Researcher: The target is an acyl-CoA thioesterase from a Betaproteobacteria bacterium, and the binder is an 89-residue minibinder.

Target sequence: MNEPRCLAHVERIPIRWGDMDAMGHVNNTVYFRYMEQARISWFEKLVPEAEAWKHTGIVIVNAACHYKRPITYPGTVEVRLLVGGIGTSSVATFYELRVDADPEPWASGEAMVVFVSIATQRPMRIPDEMRARLANTSAP

Starting design: SKRDDAIALGFLQEMIKTIKAAAGLSPAEFEKVVREAAQTMFRKARERGVSAVTAYRIFLEHEDQFPEGLSDEQIDTILAVTGDVYQEQ

A model of the two together, with the target as the first chain:
């Protein structure tokens, strides 16, 4: 099965003491914030022109996180964002969350990104310039 | 689940066939066919226990399979109308 997944972006996020809940681990909902930050940072790097985003936005349709090992403060989460299939309006994104220098992911995730018109809030084709830049992230 | 994904994909393929057959219609008639095909796809998926979000994710994952030869306007219609129908689920 298997759209190849290509590494597109790495985001390093310091773990905050306040990310933890009463169990002494980063709360499961915060993992989505780490993935969101990586996604936003990636798109800002991909399309840094603020004017490109005046008429075009991105939303997600779904998101999931798979927890293997609890993350705790202190430390740094390395979020590795991988791009899978690029559709007409959509981009499949996948995430590995690694902690400090450990090469094994402590969690993984996924989200389906859809491009939308700001004016109508309806799904739209990925603009040609953005599509070209997305295609370059799939290159070796 | 893989079962749900396969069921959704089958109904999506039915929707795609319906849209392909309608490619020669006027814009208004094409839009109506797309709306009805999307409604049918979501309904049939639901009848098999497949959630609307799963069906819509499968639609999004297979956008590269839209019929060849559709105009940009027709593609825009498919995307926008299917999104509208999903939000109504």
């Amino acid at each position: 099965m298997n759209e190849p997944r290509c590494l597109a972006h790495v985001e390093r996020i310091p773990i905050r003491w306040g990310d933890m809940d009463a169990m002494g681990h980063v709360n499961n909902t915060v993992y989505f914030r780490y993935m969101e930050q990586a996604r936003i940072s990636w798109f800002e790097k991909l399309v840094p022109e603020a004017e490109a985003w005046k008429h075009t936005g991105i939303v997600i349709v779904n998101a999931a996180c798979h927890y293997k090992r609890p993350i705790t403060y202190p430390g740094t989460v390395e979020v590795r964002l991988l791009v899978g299939g690029i559709g007409t309006s959509s981009v499949a994104t996948f995430y590995e969350l690694r902690v400090d220098a450990d090469p094994e992911p402590w969690a993984s995730g996924e989200a389906m990104v859809v491009f939308v018109s700001i004016a109508t809030q309806r799904p739209m084709r990925i603009p040609d310039e953005m599509r070209a830049r997305l295609a370059n992230t799939s290159a070796p | 689940s893989k079962r749900d994904d396969a069921i959704a994909l089958g109904f999506l393929q039915e929707m795609i066939k319906t849209i392909k057959a309608a490619a020669g219609l006027s814009p208004a008639e094409f839009e109506k066919v797309v709306r009805e095909a999307a409604q049918t796809m979501f309904r049939k998926a639901r009848e098999r226990g497949v959630s609307a979000v799963t069906a819509y994710r499968i639609f999004l994952e297979h956008e590269d399979q839209f019929p060849e030869g559709l105009s940009d306007e027709q593609i825009d219609t498919i995307l926008a109308v299917t999104g509208d129908v999903y939000q109504e689920q």

How does this design sit on the target?

Modeller: The structures and outcomes here come from a structural model, so they are plausible predictions that no measurement has confirmed. The binder docks through helices 3 and 4. On helix 3, Y56, L60 and E61 rest against the target's strands around V61, S90, M112 and V114. Binder E63 hydrogen-bonds to the backbone of target T88, S89 and S90, and to the serine side chains.

On helix 4, I75, L79 and A80 lie along the target loop from R122 to R125. Binder D72 and D76 form salt bridges with target R125, and binder D84 with target R122.

Researcher: What happens with G83→M, where the glycine only grazes target P123?

Modeller: Predicted affinity decreases sharply. The mutant has no reliable docked arrangement, so there are no contacts to explain the loss.

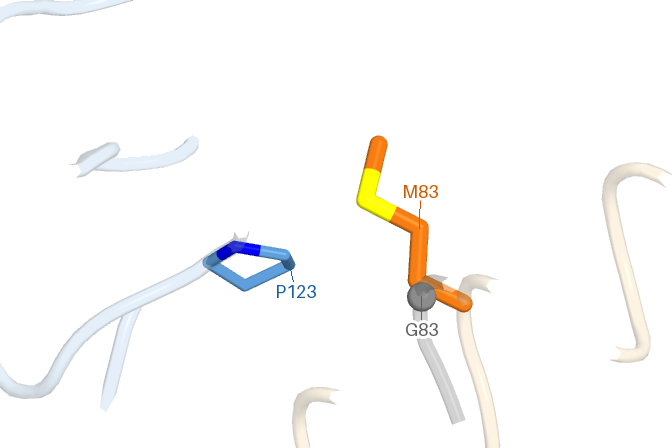
G83→M beside target P123, with the old side chain gray, the new one orange and target residues blue. Only one of the repeated predictions is pictured each time, with dashes for its possible hydrogen bonds; only those that persist from model to model count as bonds in the text.

Researcher: Binder R57 brushes target N62 and M112. What does R57→Y do?

Modeller: It brings a large decrease in predicted affinity. Tyrosine settles against those same residues, so closer packing alone is apparently not enough. Losing the positive charge may matter.

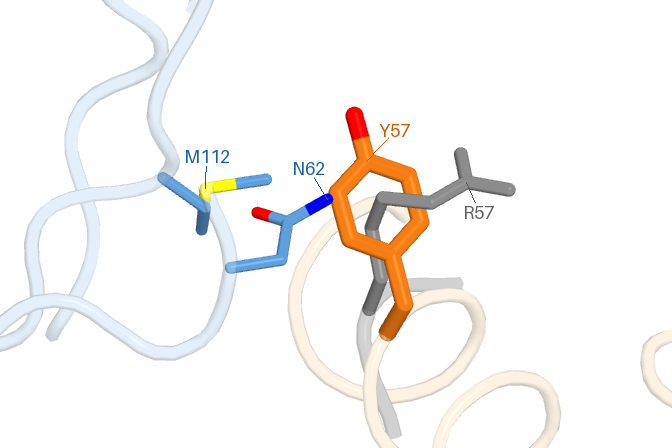
R57→Y with target N62 and M112.

Researcher: And E63→A, at the glutamate that lies along target G87 to S90?

Modeller: Predicted affinity decreases steeply, and the binder can no longer be placed with confidence. Alanine has no carboxylate to accept hydrogen bonds, which probably removes an anchor.

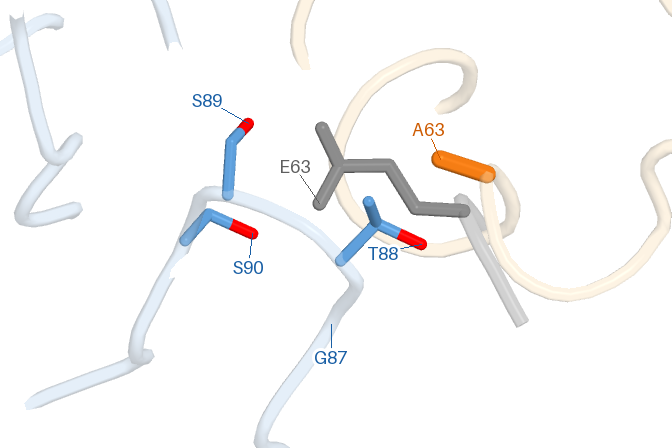
E63→A with target G87, T88, S89 and S90.

Researcher: What about R57→K, again replacing the arginine that skims target N62 and M112?

Modeller: Predicted affinity increases, and this mutant becomes the current lead. Lysine packs against target N62 and forms a salt bridge with target E110. It likely places its charge better than arginine did, outweighing losses elsewhere, such as binder L60's contact with target V61.

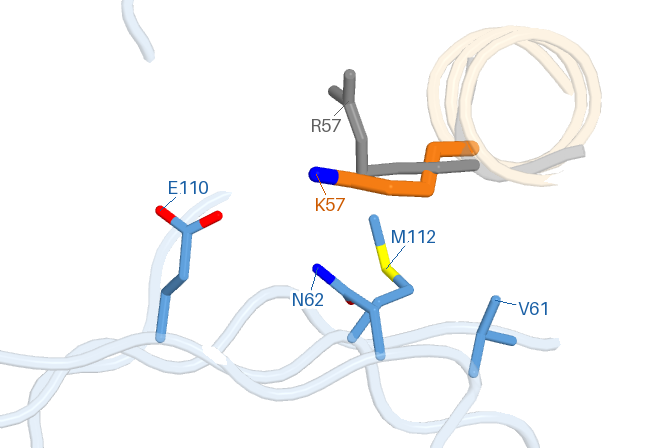
R57→K with target V61, N62, E110 and M112.

Researcher: Binder P67, in helix 3, has no lasting contact with the target. How does P67→K fare?

Modeller: It increases predicted affinity, so the current lead now carries K57 and K67. The new lysine leans on target T88, although it also sits near the like charge of target R131. Either the added contact or relief from proline's backbone constraint could be responsible.

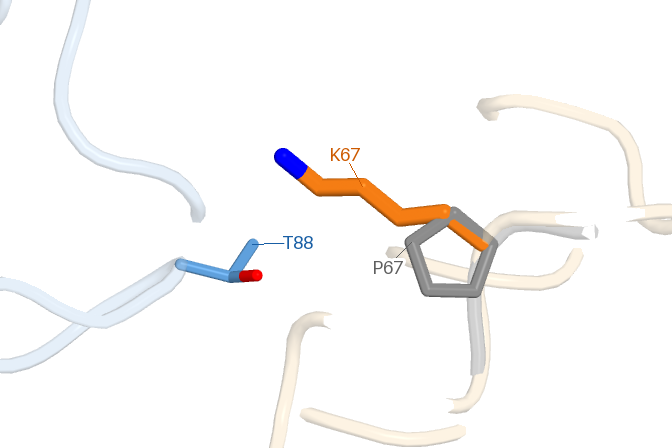
P67→K with target T88.

Researcher: Binder A80 rests on target R122. What follows from A80→I?

Modeller: A large decrease in predicted affinity. Isoleucine still meets that arginine, but binder L79 loses its contact with target T88. In this setting, the branched side chain may shift how helix 4 sits.

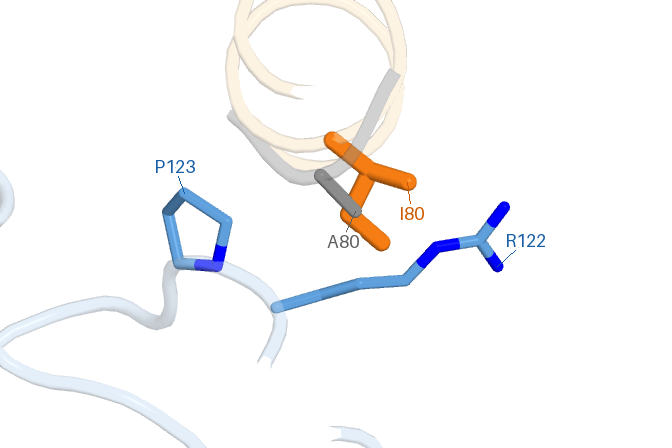
A80→I with target R122 and P123.

Researcher: Take K57→L with D76→W. The lysine contacts target N62 and E110, and the aspartate pairs with target R125.

Modeller: Together they decrease predicted affinity greatly. Leucine packs against target V61, N62 and M112, and tryptophan against target P123 and M124. The original salt bridges disappear, as does binder L60's backbone hydrogen bond to target S90. Hydrophobic packing seems a poor trade for these polar contacts, though neither swap can be blamed alone.

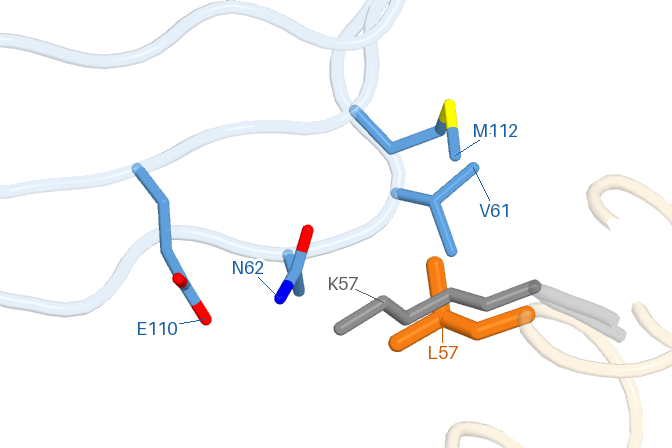
K57→L with target V61, N62, E110 and M112.

Researcher: Binder L79 nestles among target T88, S89, M124 and R125. What does L79→H give?

Modeller: Predicted affinity decreases. Histidine stays against target T88 and hydrogen-bonds to target S89, but leaves target M124 and R125. Binder E63 loses its bonds to that serine, so the polar ring may be competing with it.

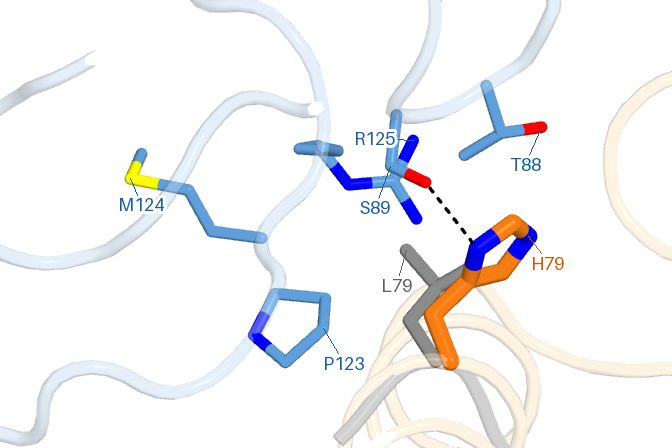
L79→H with target T88, S89, P123, M124 and R125.

Researcher: And D84→S, at the salt bridge to target R122?

Modeller: The decrease in predicted affinity is large. Serine hydrogen-bonds to the arginine, but a neutral hydroxyl probably cannot replace the attraction of opposite charges.

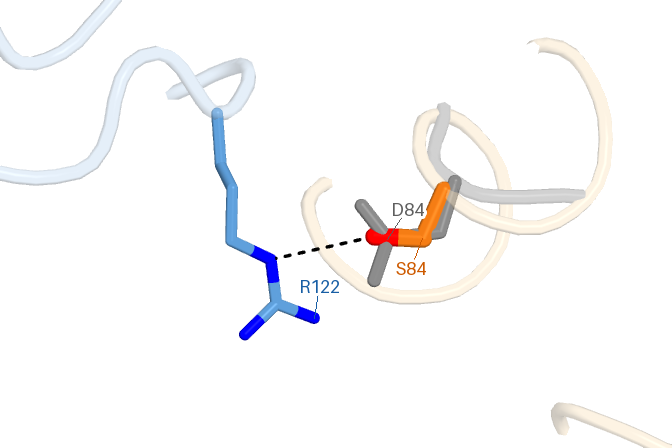
D84→S with target R122.

Researcher: Binder E63 still hydrogen-bonds to target T88, S89 and S90 in the current lead. What about E63→L?

Modeller: Predicted affinity decreases markedly. Leucine only grazes target T88, and binder L60 comes away from target S90. Taken with the alanine result, this suggests the site needs hydrogen-bond acceptors more than bulk.

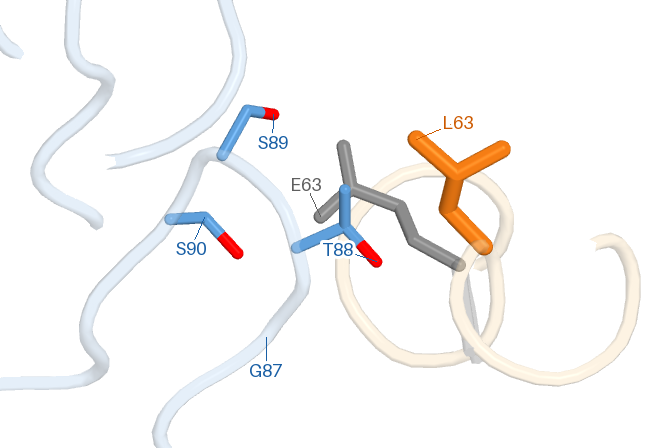
E63→L with target G87, T88, S89 and S90.

Researcher: Suppose K67→Q comes with D72→Y. The lysine touches target T88, and the aspartate forms a salt bridge with target R125.

Modeller: That pair decreases predicted affinity. Glutamine hydrogen-bonds to the threonine, while tyrosine lies against the arginine with no charge to pair. The missing salt bridge is a plausible cause, but the swaps are not separated.

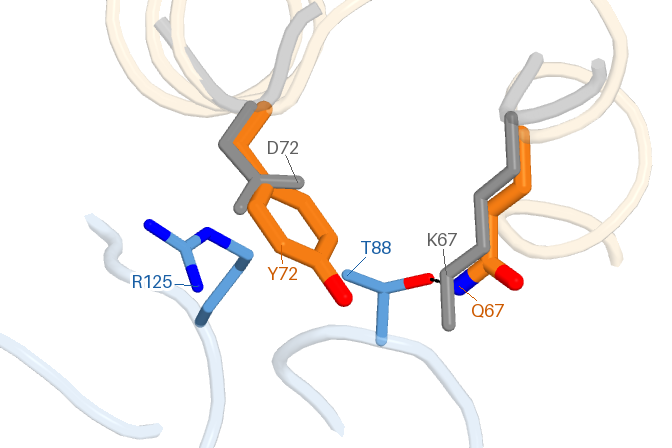
K67→Q and D72→Y with target T88 and R125.

Researcher: Binder Y56 leans on target V61. How does Y56→M compare?

Modeller: Predicted affinity decreases. Methionine hardly reaches the valine, and although binder L60 picks up that contact, binder K57 slips off target N62. The broad, rigid ring may help seat this part of helix 3.

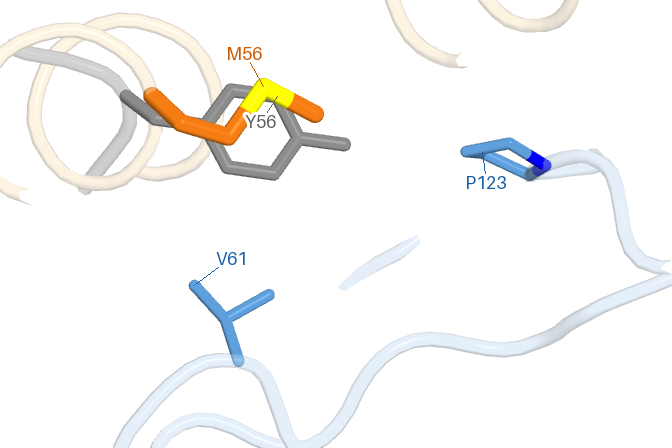
Y56→M with target V61 and P123.

Researcher: What of E63→D with D84→L, changing the residues that bond to target T88 through S90 and to target R122?

Modeller: There is a steep decrease in predicted affinity. Aspartate bonds to target T88 but no longer to the serines, presumably because it is shorter. Leucine scarcely meets target R122. Either change could account for the loss.

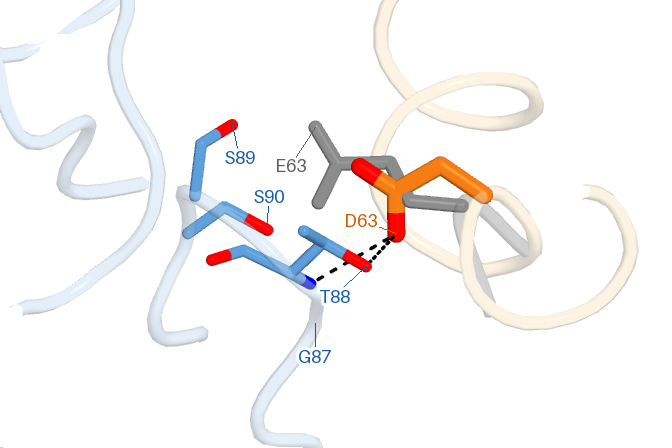
E63→D with target G87, T88, S89 and S90.

Researcher: Binder V53 makes glancing contact with target V61 and N62. What happens with V53→A?

Modeller: This swap decreases predicted affinity. Alanine keeps no stable contact, binder Y56 leaves target V61, and binder K57 leaves target N62. Valine may therefore matter by supporting its neighbours a helical turn away.

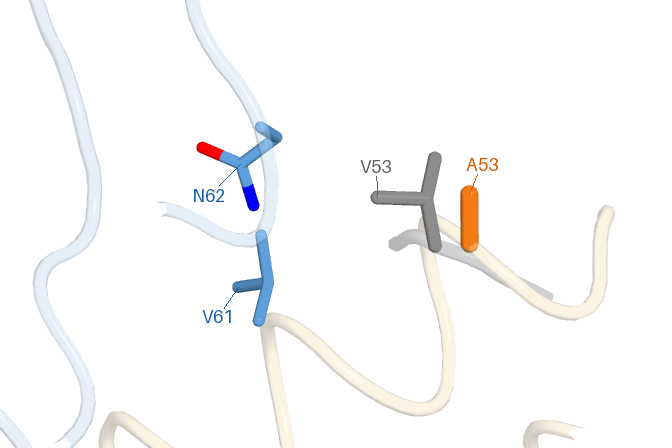
V53→A with target V61 and N62.

Researcher: Consider K57→R with D76→E. The present residues form salt bridges with target E110 and R125, respectively.

Modeller: Predicted affinity decreases strongly, even with the charges preserved. Glutamate keeps the bridge to target R125, but arginine loses target E110 and only brushes target N62 and M112. That fits the earlier preference for lysine, though the longer acid may contribute too.

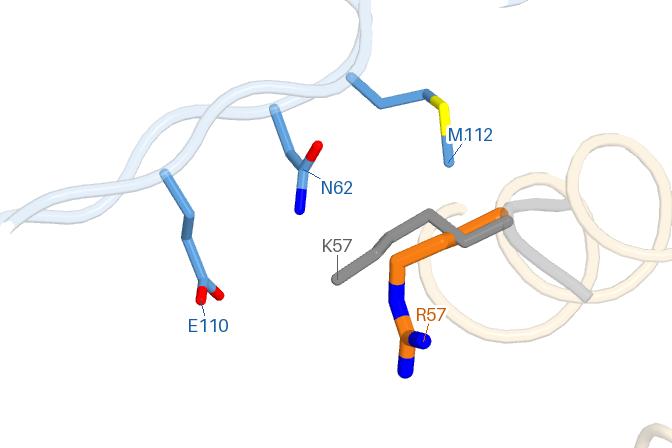
K57→R with target N62, E110 and M112.

Researcher: Binder K67 touches target T88 and lies near target R131. What does reversing its charge with K67→E do?

Modeller: Predicted affinity is essentially unchanged, and the current lead keeps lysine. Glutamate hydrogen-bonds to target T88, while binder I75 loses its packing against target R125. Since either charge serves, the earlier gain probably came from replacing proline or reaching the threonine.

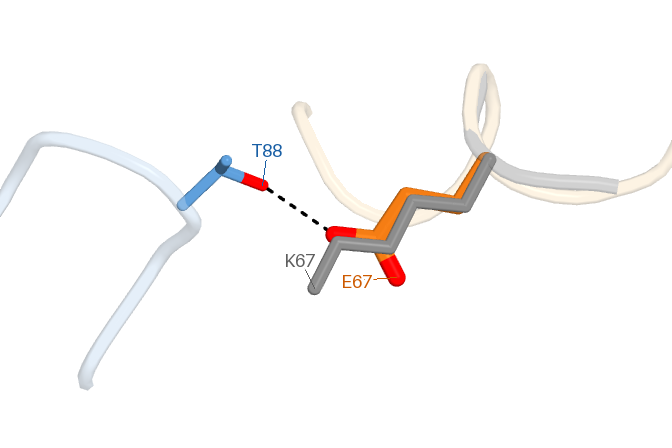
K67→E with target T88.

Researcher: And D84→V, replacing the aspartate paired with target R122?

Modeller: Predicted affinity decreases by a wide margin. Valine packs against the arginine without a salt bridge, and binder I75 and L79 lose some packing along the target loop. As with serine, the missing negative charge is the likely cause.

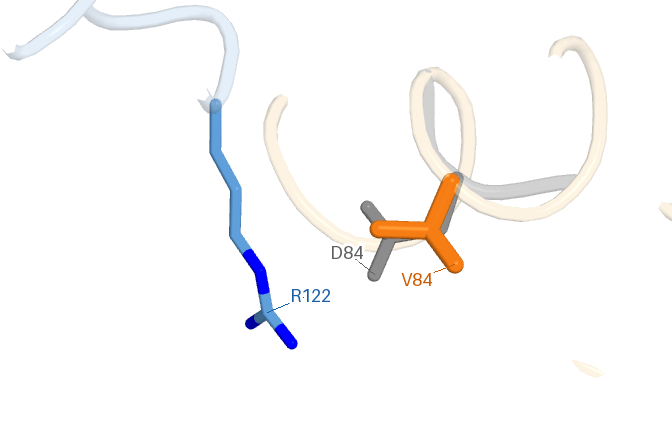
D84→V with target R122.

Researcher: What about A80→I with G83→W? The alanine rests on target R122, and the glycine just reaches target P123.

Modeller: Predicted affinity increases, and both swaps enter the current lead. Isoleucine keeps the contact with target R122, and tryptophan packs against target R122 and P123, although binder L79 loses target M124.

A80→I alone was strongly unfavorable in the same lead, so adding tryptophan makes the difference, perhaps because its flat ring suits arginine and proline surfaces. Whether it would help without the isoleucine is unknown. Methionine's result in the starting design suggests that size alone is insufficient.

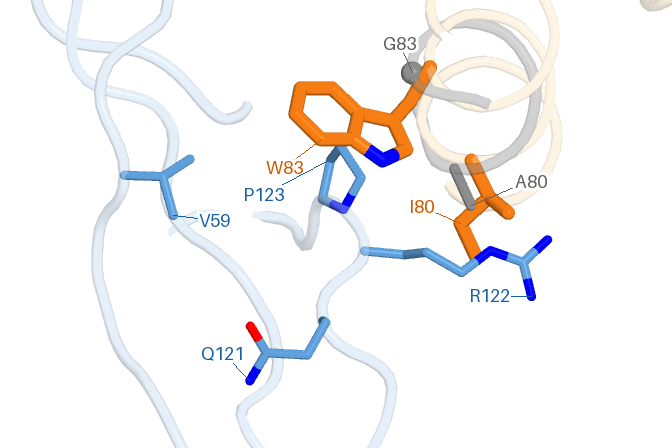
A80→I and G83→W with target V59, Q121, R122 and P123.

Researcher: Which design is best overall?

Modeller: The one carrying R57→K, P67→K, A80→I and G83→W. Its predicted affinity is far above the starting design's, and its interface is modelled with confidence.

Final design: SKRDDAIALGFLQEMIKTIKAAAGLSPAEFEKVVREAAQTMFRKARERGVSAVTAYKIFLEHEDQFKEGLSDEQIDTILIVTWDVYQEQ

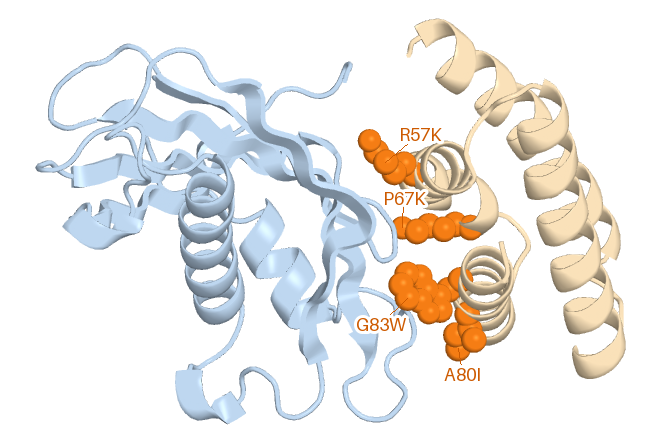
The whole final complex, with the target pale blue, the binder pale orange and side chains that differ from the start as orange spheres.

Researcher: What does this target want from a binder?

Modeller: The predictions favor well-placed acids surrounded by close packing. Binder position 63 calls for glutamate, to hydrogen-bond along target T88 to S90. Position 84 calls for aspartate opposite target R122. Aspartates at binder 72 and 76 also appear to suit target R125, though they change only in double mutants.

On helix 3, the predictions favor V53 and Y56 near target V61, with binder L60 staying against the target's strands. Lysine is preferred at binder 57, possibly for its reach toward target E110, although that salt bridge is not evident in the final model. Binder 67 accepts lysine or glutamate in place of proline. On helix 4, they favor L79, and W83 together with I80 against target R122 and P123.

They disfavor trading salt bridges or the glutamate's hydrogen bonds for hydrophobic contact. They also argue against histidine at binder 79, methionine at 83, isoleucine at 80 on its own, and assuming that side chains of the same charge are interchangeable.